Nanobody variants against a DUF1868 domain-containing protein

Our target is a DUF1868 domain-containing protein from Enterocloster.

Target sequence: MEQRIETKNIGRKFNPDGSVRFFPGNTVISKLHEDSEIYPLISRISRSFREVQGSKYAFLPEHSFHMTVIQGVCDEDRKAELWSRHLSLETPLEETDVFFEQQFSRAKPLGQVKMVFDRVDTERDIIIVRFGPAAETDRKRMEEYRSELSELLGIRFPDHDSYGFHVSVAYKLWKLEPEEETAVEQVRDQWNETCSVSRPSFLLPQPELTFFENMFEFRSQRFKR

Starting nanobody: EVQLVESGGGLVQPGRSLTLSCAASGFISSRKWMGWYRQAPGKQRELVAAIDPLLIVYADSVKGRFTISRDNAKNSIYLQMNSLRPEDTALYYCARIALLKSGRLGYVWGQGTQVTVSS

Co-folded model of the target and the binder:
């Protein structure tokens, strides 16, 4: 019997076949362009997971790789703790885009911030690569920038002070069989061994306010919603 | 339990080449980092080159001149050293490197092999 048990990622962000669903929102991200120091590493990590388990995950396009600096809002997540305190929970998403664009333009540019590899994580139905600020000065710059954006945008999610920076690689769609789980964990463990010794790092690209309608594409221009 | 034995050191003239070998007795997973470190008199031990299945790293001072390689069937690593300079003179150590549960790196060291670059 070819039984598959779905994860929560089917029905919100993805269809059963791994194609994206309409899931609109906005977010402040640093895009990882192909000339970024860390892009070849993230690409290799993604490929190595796809080689052992390509059918039960939705892998994000490499051109979409990014690190979220501070989340905006998702149209489907209209709860006070996941919304702007400057806006009504009923505010149309297009109006949140306009407001956030205006507020983001007032923020000081982020100074130079270096991020260093922490670990590859396959928990919570997602494959992510976690990073942290390399030095105390990097941490403080990021905290101050996030605090300024939090005030300007009115965004303060429950995990604001404990936010874990990461790059998403793939969403698990279907629960794995034990041997499949073992194969994924072996890839994770090898990358963690390798990168904990080499400690890859990169300079965080200047953050941008971006807009999305699905998990595959984050655009600098607003949508007509 | 695991022992590392280096060989191939010696006295050579500047500009010449040497190949160092390191053989492991006992099991070392092909997934573990192995590498070469060196220590000159009066200096601290420094990384020269390291290799695992996914990455190879070199110290800046040896890039383009030294090449690390690994033969898992022989449980061995090698260091090809070209265009040797007097400042490469040091005791060269083979190491197996592991991430410990504490988050620190743990090492298994060989006894070292002397490389002397002199006229």
């Amino acid at each position: 019997m070819e039984q598959r048990i779905e994860t929560k990622n089917i029905g919100r962000k993805f269809n059963p076949d791994g194609s994206v669903r309409f899931f609109p929102g906005n977010t402040v991200i640093s895009k990882l362009h192909e000339d970024s120091e860390i892009y070849p590493l993230i690409s290799r990590i993604s490929r190595s997971f796809r080689e052992v388990q390509g059918s039960k995950y939705a892998f994000l396009p490499e051109h979409s790789f990014h690190m979220t600096v501070i989340q905006g809002v998702c149209d489907e997540d209209r709860k006070a703790e996941l919304w702007s305190r400057h806006l009504s929970l009923e505010t149309p998403l297009e109006e949140t885009d306009v407001f956030f664009e205006q507020q983001f333009s007032r923020a000081k540019p982020l100074g130079q911030v270096k991020m260093v590899f922490d670990r590859v994580d396959t928990e919570r139905d997602i494959i992510i690569v976690r990073f942290g600020p390399a030095a105390e000065t990097d941490r403080k710059r990021m905290e101050e920038y996030r605090s300024e954006l939090s005030e300007l945008l009115g965004i303060r999610f429950p995990d604001h002070d404990s936010y874990g920076f990461h790059v998403s690689v793939a969403y698990k769609l279907w629960k794995l069989e034990p041997e499949e789980e073992t194969a994924v964990e072996q890839v994770r463990d090898q990358w963690n061994e390798t990168c904990s010794v080499s400690r890859p790092s990169f300079l965080l690209p200047q953050p941008e306010l971006t807009f999305f309608e699905n998990m595959f594409e984050f655009r600098s221009q607003r949508f007509k919603r | 339990e695991v022992q590392l034995v280096e060989s191939g050191g010696g006295l050579v003239q500047p500009g010449r080449s040497l190949t160092l070998s390191c053989a492991a007795s006992g099991f070392i997973s092909s997934r573990k980092w192995m590498g070469w470190y060196r220590q000159a008199p009066g200096k601290q031990r420094e990384l020269v080159a390291a290799i695992d299945p996914l990455l190879i790293v070199y110290a800046d001072s040896v890039k383009g001149r030294f090449t690390i390689s690994r033969d898992n069937a022989k449980n061995s690593i090698y260091l090809q050293m070209n265009s040797l300079r007097p400042e490469d003179t040091a005791l060269y150590y083979c190491a197996r490197i592991a991430l410990l549960k504490s988050g620190r790196l743990g090492y298994v060291w060989g006894q070292g092999t002397q490389v002397t670059v002199s006229s």

The structures and binding effects described here, however plausible, are computed predictions and have not been measured.

We begin with R31K in the binder's CDR1, where arginine rests against target Q190 and makes a backbone hydrogen bond to it. The substitution is predicted to be neutral, so the starting nanobody remains our working design. Lysine keeps the hydrogen bond but loses the packing, which suggests that this packing contributes little.

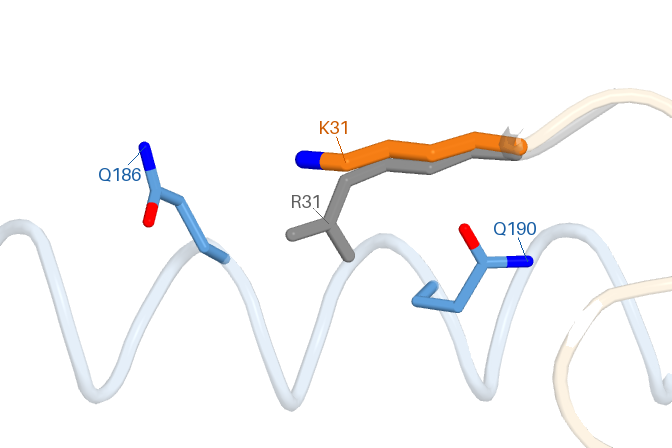
R31K near target Q186 and Q190, with the old side chain in gray, the new one in orange and target residues in blue. Only one of the repeated predictions is pictured each time, with dashes for its possible hydrogen bonds; a bond that most other predictions lack is treated as absent in the text.

Next comes I97L/L105M, which changes two CDR3 residues that both lean on target V197. This variant underperforms in silico and is set aside. The model cannot place it reliably on the target. Both replacements are hydrophobic, so shape may matter here, though we cannot tell which substitution is responsible.

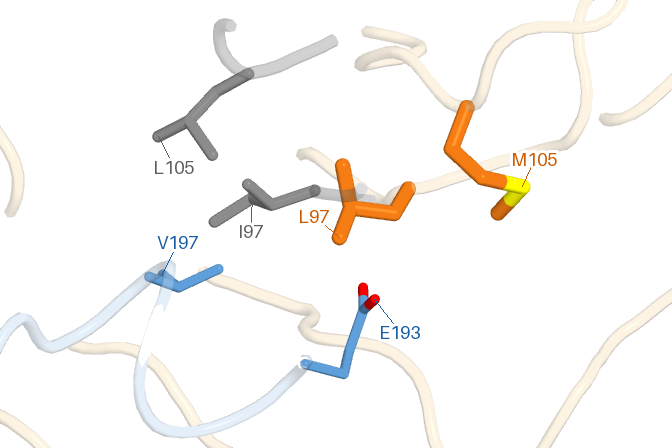
I97L/L105M laid onto the earlier design's pose, with target E193 and V197.

I97R changes only the isoleucine beside target V197. Predicted affinity decreases, and we keep I97. There is no dependable pose to inspect, but a long, charged side chain is plausibly a poor partner for a nonpolar valine.

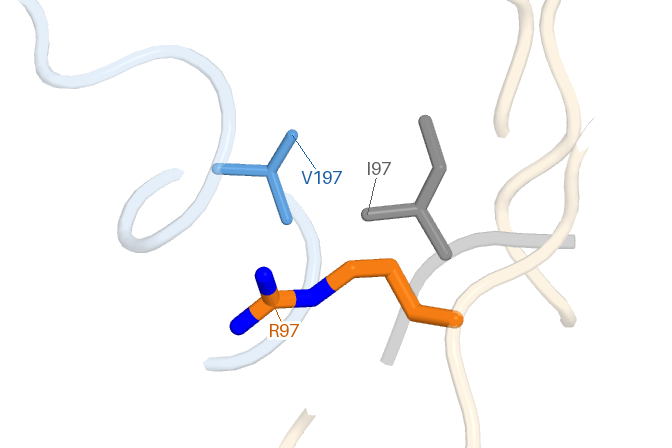
I97R superimposed on the earlier design's pose, with target V197.

Now consider W33F/P53Q. In CDR1, W33 hydrogen-bonds to the backbone of target T194 and lies against T194, V197 and S198, while P53 in CDR2 meets target Q190. Predicted affinity is essentially unchanged, and neither substitution is kept. F33 retains the T194 and V197 contacts without the hydrogen bond, and Q53 only grazes Q190. Elsewhere, binder V57, L99 and L105 gain contacts with target S198, E193 and S196, respectively, which may offset the losses.

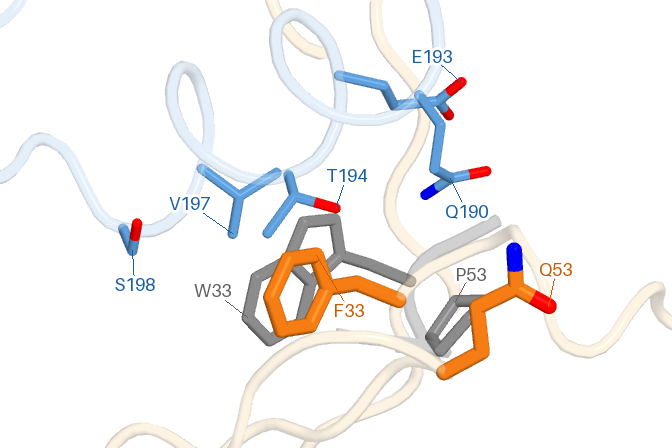
W33F/P53Q with target Q190, E193, T194, V197 and S198.

W33Y puts tyrosine in place of that same tryptophan, with its bond to target T194 and its reach across V197 and S198. By the model, this variant is less likely to bind, so W33 stays. No reliable pose emerges. Tyrosine's hydroxyl may be awkward to accommodate, but the comparison with phenylalanine is imperfect because that variant also carries P53Q.

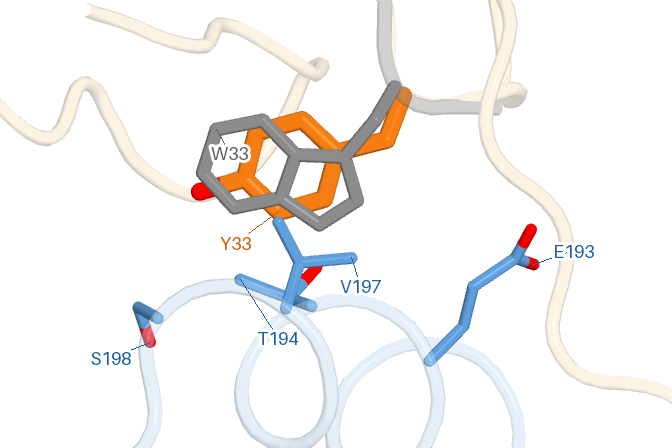
W33Y with target E193, T194, V197 and S198.

With L55M we turn to a CDR2 leucine that sits against target T194. The substitution is predicted to be beneficial and enters the working design. Methionine still contacts T194, while binder W33 gains a hydrogen bond to the backbone of target E193, and binder L99 gains a backbone hydrogen bond to that same residue. Perhaps the flexible, unbranched side chain lets the other loops settle more comfortably against the helix.

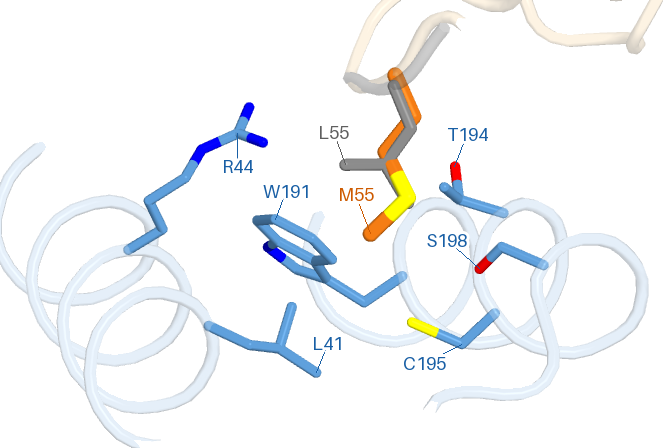
L55M with target L41, R44, W191, T194, C195 and S198.

Further along CDR2, V57I replaces a valine that only just reaches target S198. Predicted affinity increases, and we carry I57 forward alongside M55. Isoleucine now packs against S198, so its extra carbon probably closes a small gap while preserving valine's branched, nonpolar character.

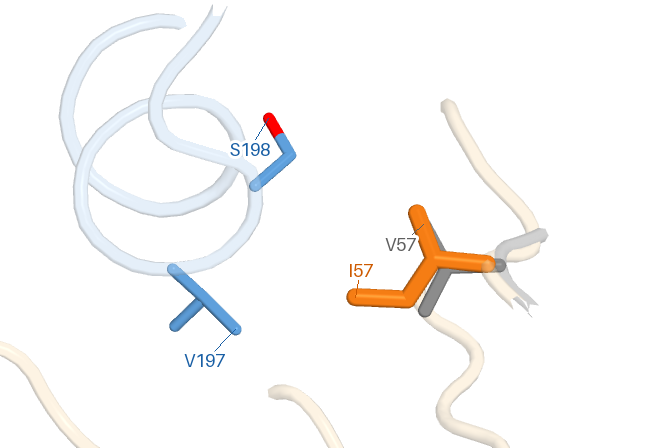
V57I with target V197 and S198.

P53V exchanges the CDR2 proline that rests on target Q190. It is predicted to stabilize the complex, and V53 joins the working design. Valine touches the same glutamine, so the contacts do not explain the gain. Relief from proline's backbone constraint is one possibility.

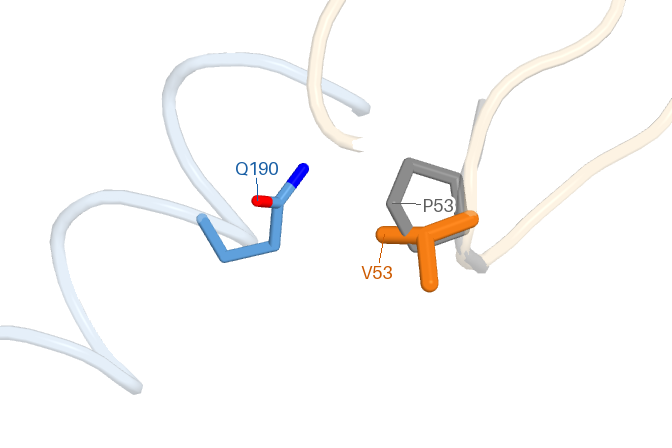
P53V with target Q190.

L54I/L105Y alters two loops together. L54 in CDR2 makes a backbone hydrogen bond to target R44 and nestles against Q190, W191 and T194, while L105 in CDR3 contacts target S196 and V197. Predicted affinity decreases sharply, and both leucines stay. The model finds no convincing arrangement for this complex. Branching close to the backbone at position 54, a bulky ring at 105, or both could disturb the fit.

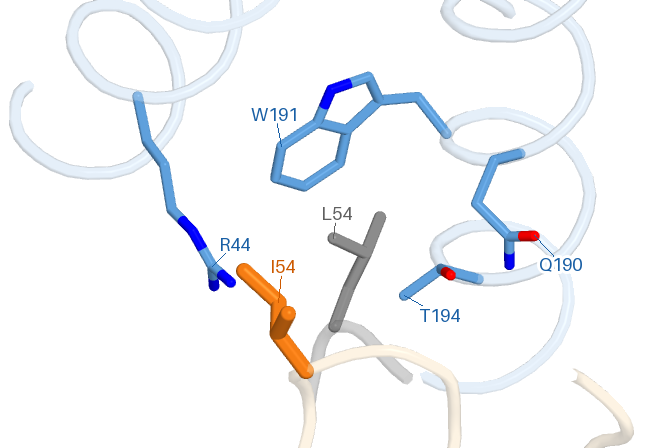
L54I in the variant laid onto the earlier design's pose, with target R44, Q190, W191 and T194.

In D52S/M55Y, both of the CDR2 residues being replaced contact target T194, and the aspartate also hydrogen-bonds to it. The pair is predicted to be deleterious and is not retained. Serine scarcely reaches T194, whereas tyrosine spreads across target T194, S198 and P200. Binder W33 and L54 gain packing against target S198 and R44, respectively. However, the backbone hydrogen bonds from binder R31 to target Q190 and from binder L54 to target R44 disappear, as does the contact of binder V53 with Q190. The added packing apparently cannot make up for the lost bonds.

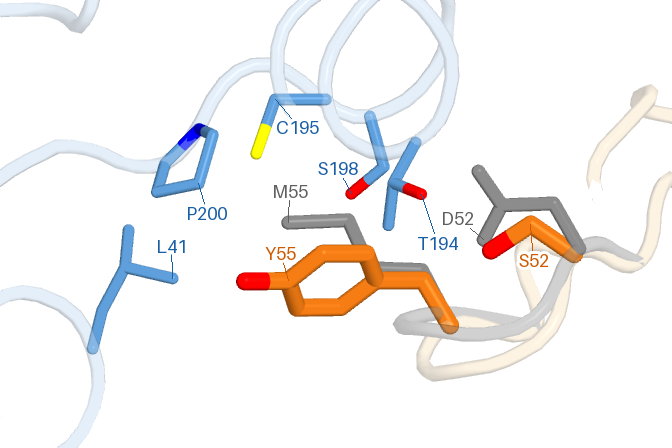
D52S/M55Y with the old binder laid onto the new pose, showing target L41, T194, C195, S198 and P200.

We return to R31K, now with M55, I57 and V53 in the binder. Arginine still has its packing and backbone hydrogen bond with target Q190. The variant performs about the same as the working design in silico, and R31 remains. This time lysine preserves both interactions, consistent with either long, basic side chain serving here.

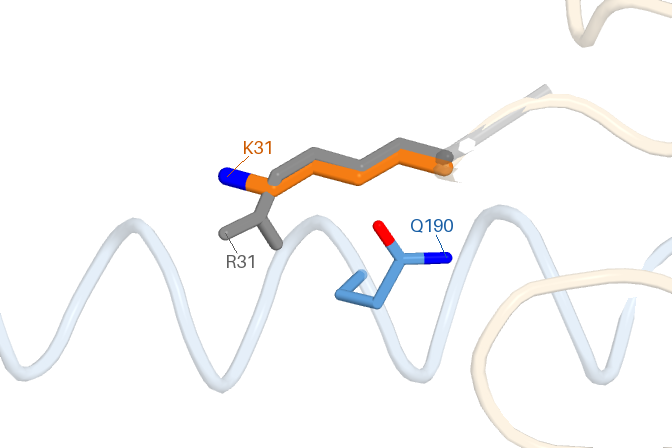
R31K with target Q190.

D52T changes just the aspartate that contacts and hydrogen-bonds to target T194. This is predicted to destabilize the complex, so we keep D52. Threonine only brushes T194. Binder V53 also loses its contact with target Q190, and binder L99 its backbone hydrogen bond to target E193. Aspartate's carboxylate is a good hydrogen-bond acceptor and may hold the loop in position, a job that neither small hydroxyl residue seems to take over.

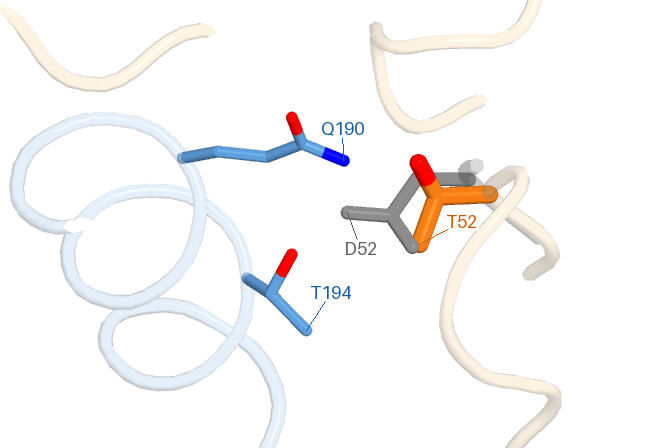
D52T with target Q190 and T194.

L54W enlarges the CDR2 leucine that lies against target Q190, W191 and T194 and has a backbone hydrogen bond to target R44. In silico, the variant underperforms the working design and is dropped. Tryptophan preserves the bond and the Q190 and W191 contacts, but trades packing on T194 for packing on R44. The broad, rigid ring probably fits this spot less well than leucine does.

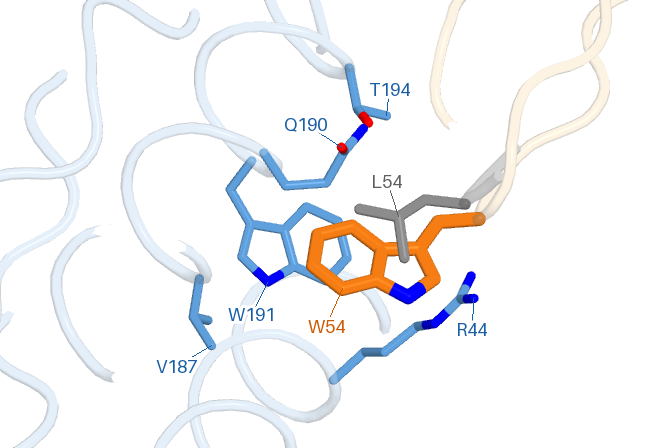
L54W with target R44, V187, Q190, W191 and T194.

Now take W33L/V53D. Binder W33 at this stage hydrogen-bonds to the backbone of target E193 and T194 and touches both, as well as V197. Binder V53 rests on target Q190. The model finds this variant more likely to bind, and we adopt both substitutions. D53 forms a hydrogen bond to Q190, while L33 keeps only the V197 contact. Binder K32 loses its salt bridge to target E193, and binder I97 and L99 lose their contacts with target V197 and S196, respectively. In the resulting structure, E193 has a salt bridge with binder R96, and the framework residue L47 touches V197. Pairing a carboxylate with glutamine's amide may help, as may a smaller residue at position 33, but neither substitution is tested alone.

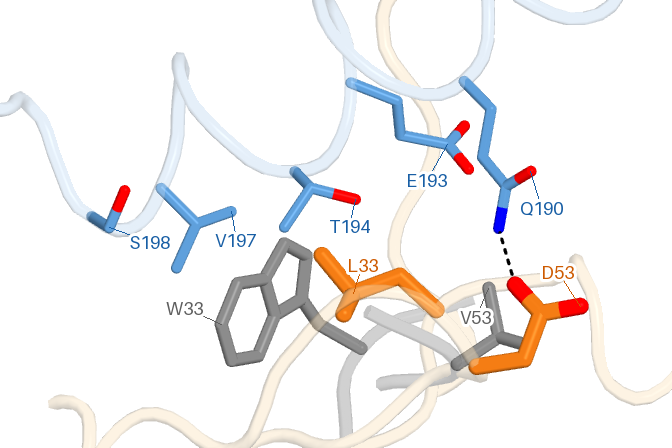
W33L/V53D with target Q190, E193, T194, V197 and S198.

That makes W33L/P53D/L55M/V57I the best design overall, and in silico it far outperforms the starting nanobody.

Final sequence: EVQLVESGGGLVQPGRSLTLSCAASGFISSRKLMGWYRQAPGKQRELVAAIDDLMIIYADSVKGRFTISRDNAKNSIYLQMNSLRPEDTALYYCARIALLKSGRLGYVWGQGTQVTVSS

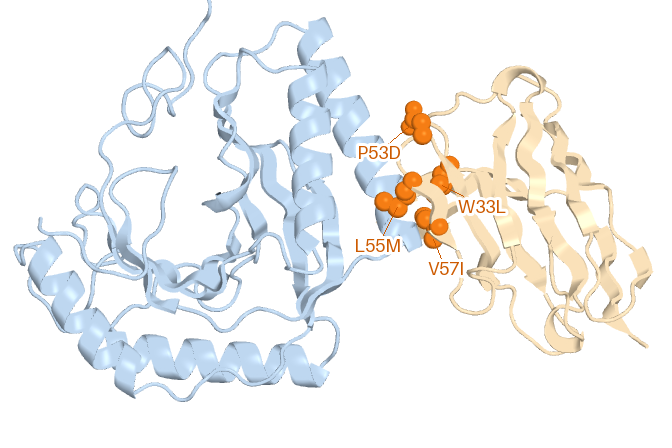
The whole final complex, with the target in pale blue, the binder in pale orange and side chains that differ from the start as orange spheres.

So what does this target want from a binder? The predictions favor a mixture of polar anchors and moderately sized nonpolar side chains along the target helix from Q190 to S198, with CDR2 carrying much of the interface. They favor aspartate at binder position 52 to bond with target T194, leucine at 54 beside target Q190 and W191, methionine at 55 against T194, and isoleucine at 57 to reach target S198. Aspartate at 53, bonding to Q190, is favored in combination with leucine at 33.

Outside CDR2, the best modelled complex surrounds target V197 with binder L33, L47 and L105, assisted by I57, and engages target E193 through binder R96 and L99. Binder position 31 accepts arginine or lysine, both of which keep the backbone hydrogen bond to Q190.

The predictions argue against arginine at binder position 97, tyrosine at 33, threonine at 52 and tryptophan at 54. They also disfavor the pairs I97L/L105M, D52S/M55Y and especially L54I/L105Y. On this helix, they appear to favor well-placed hydrogen bonds and a close fit over added bulk.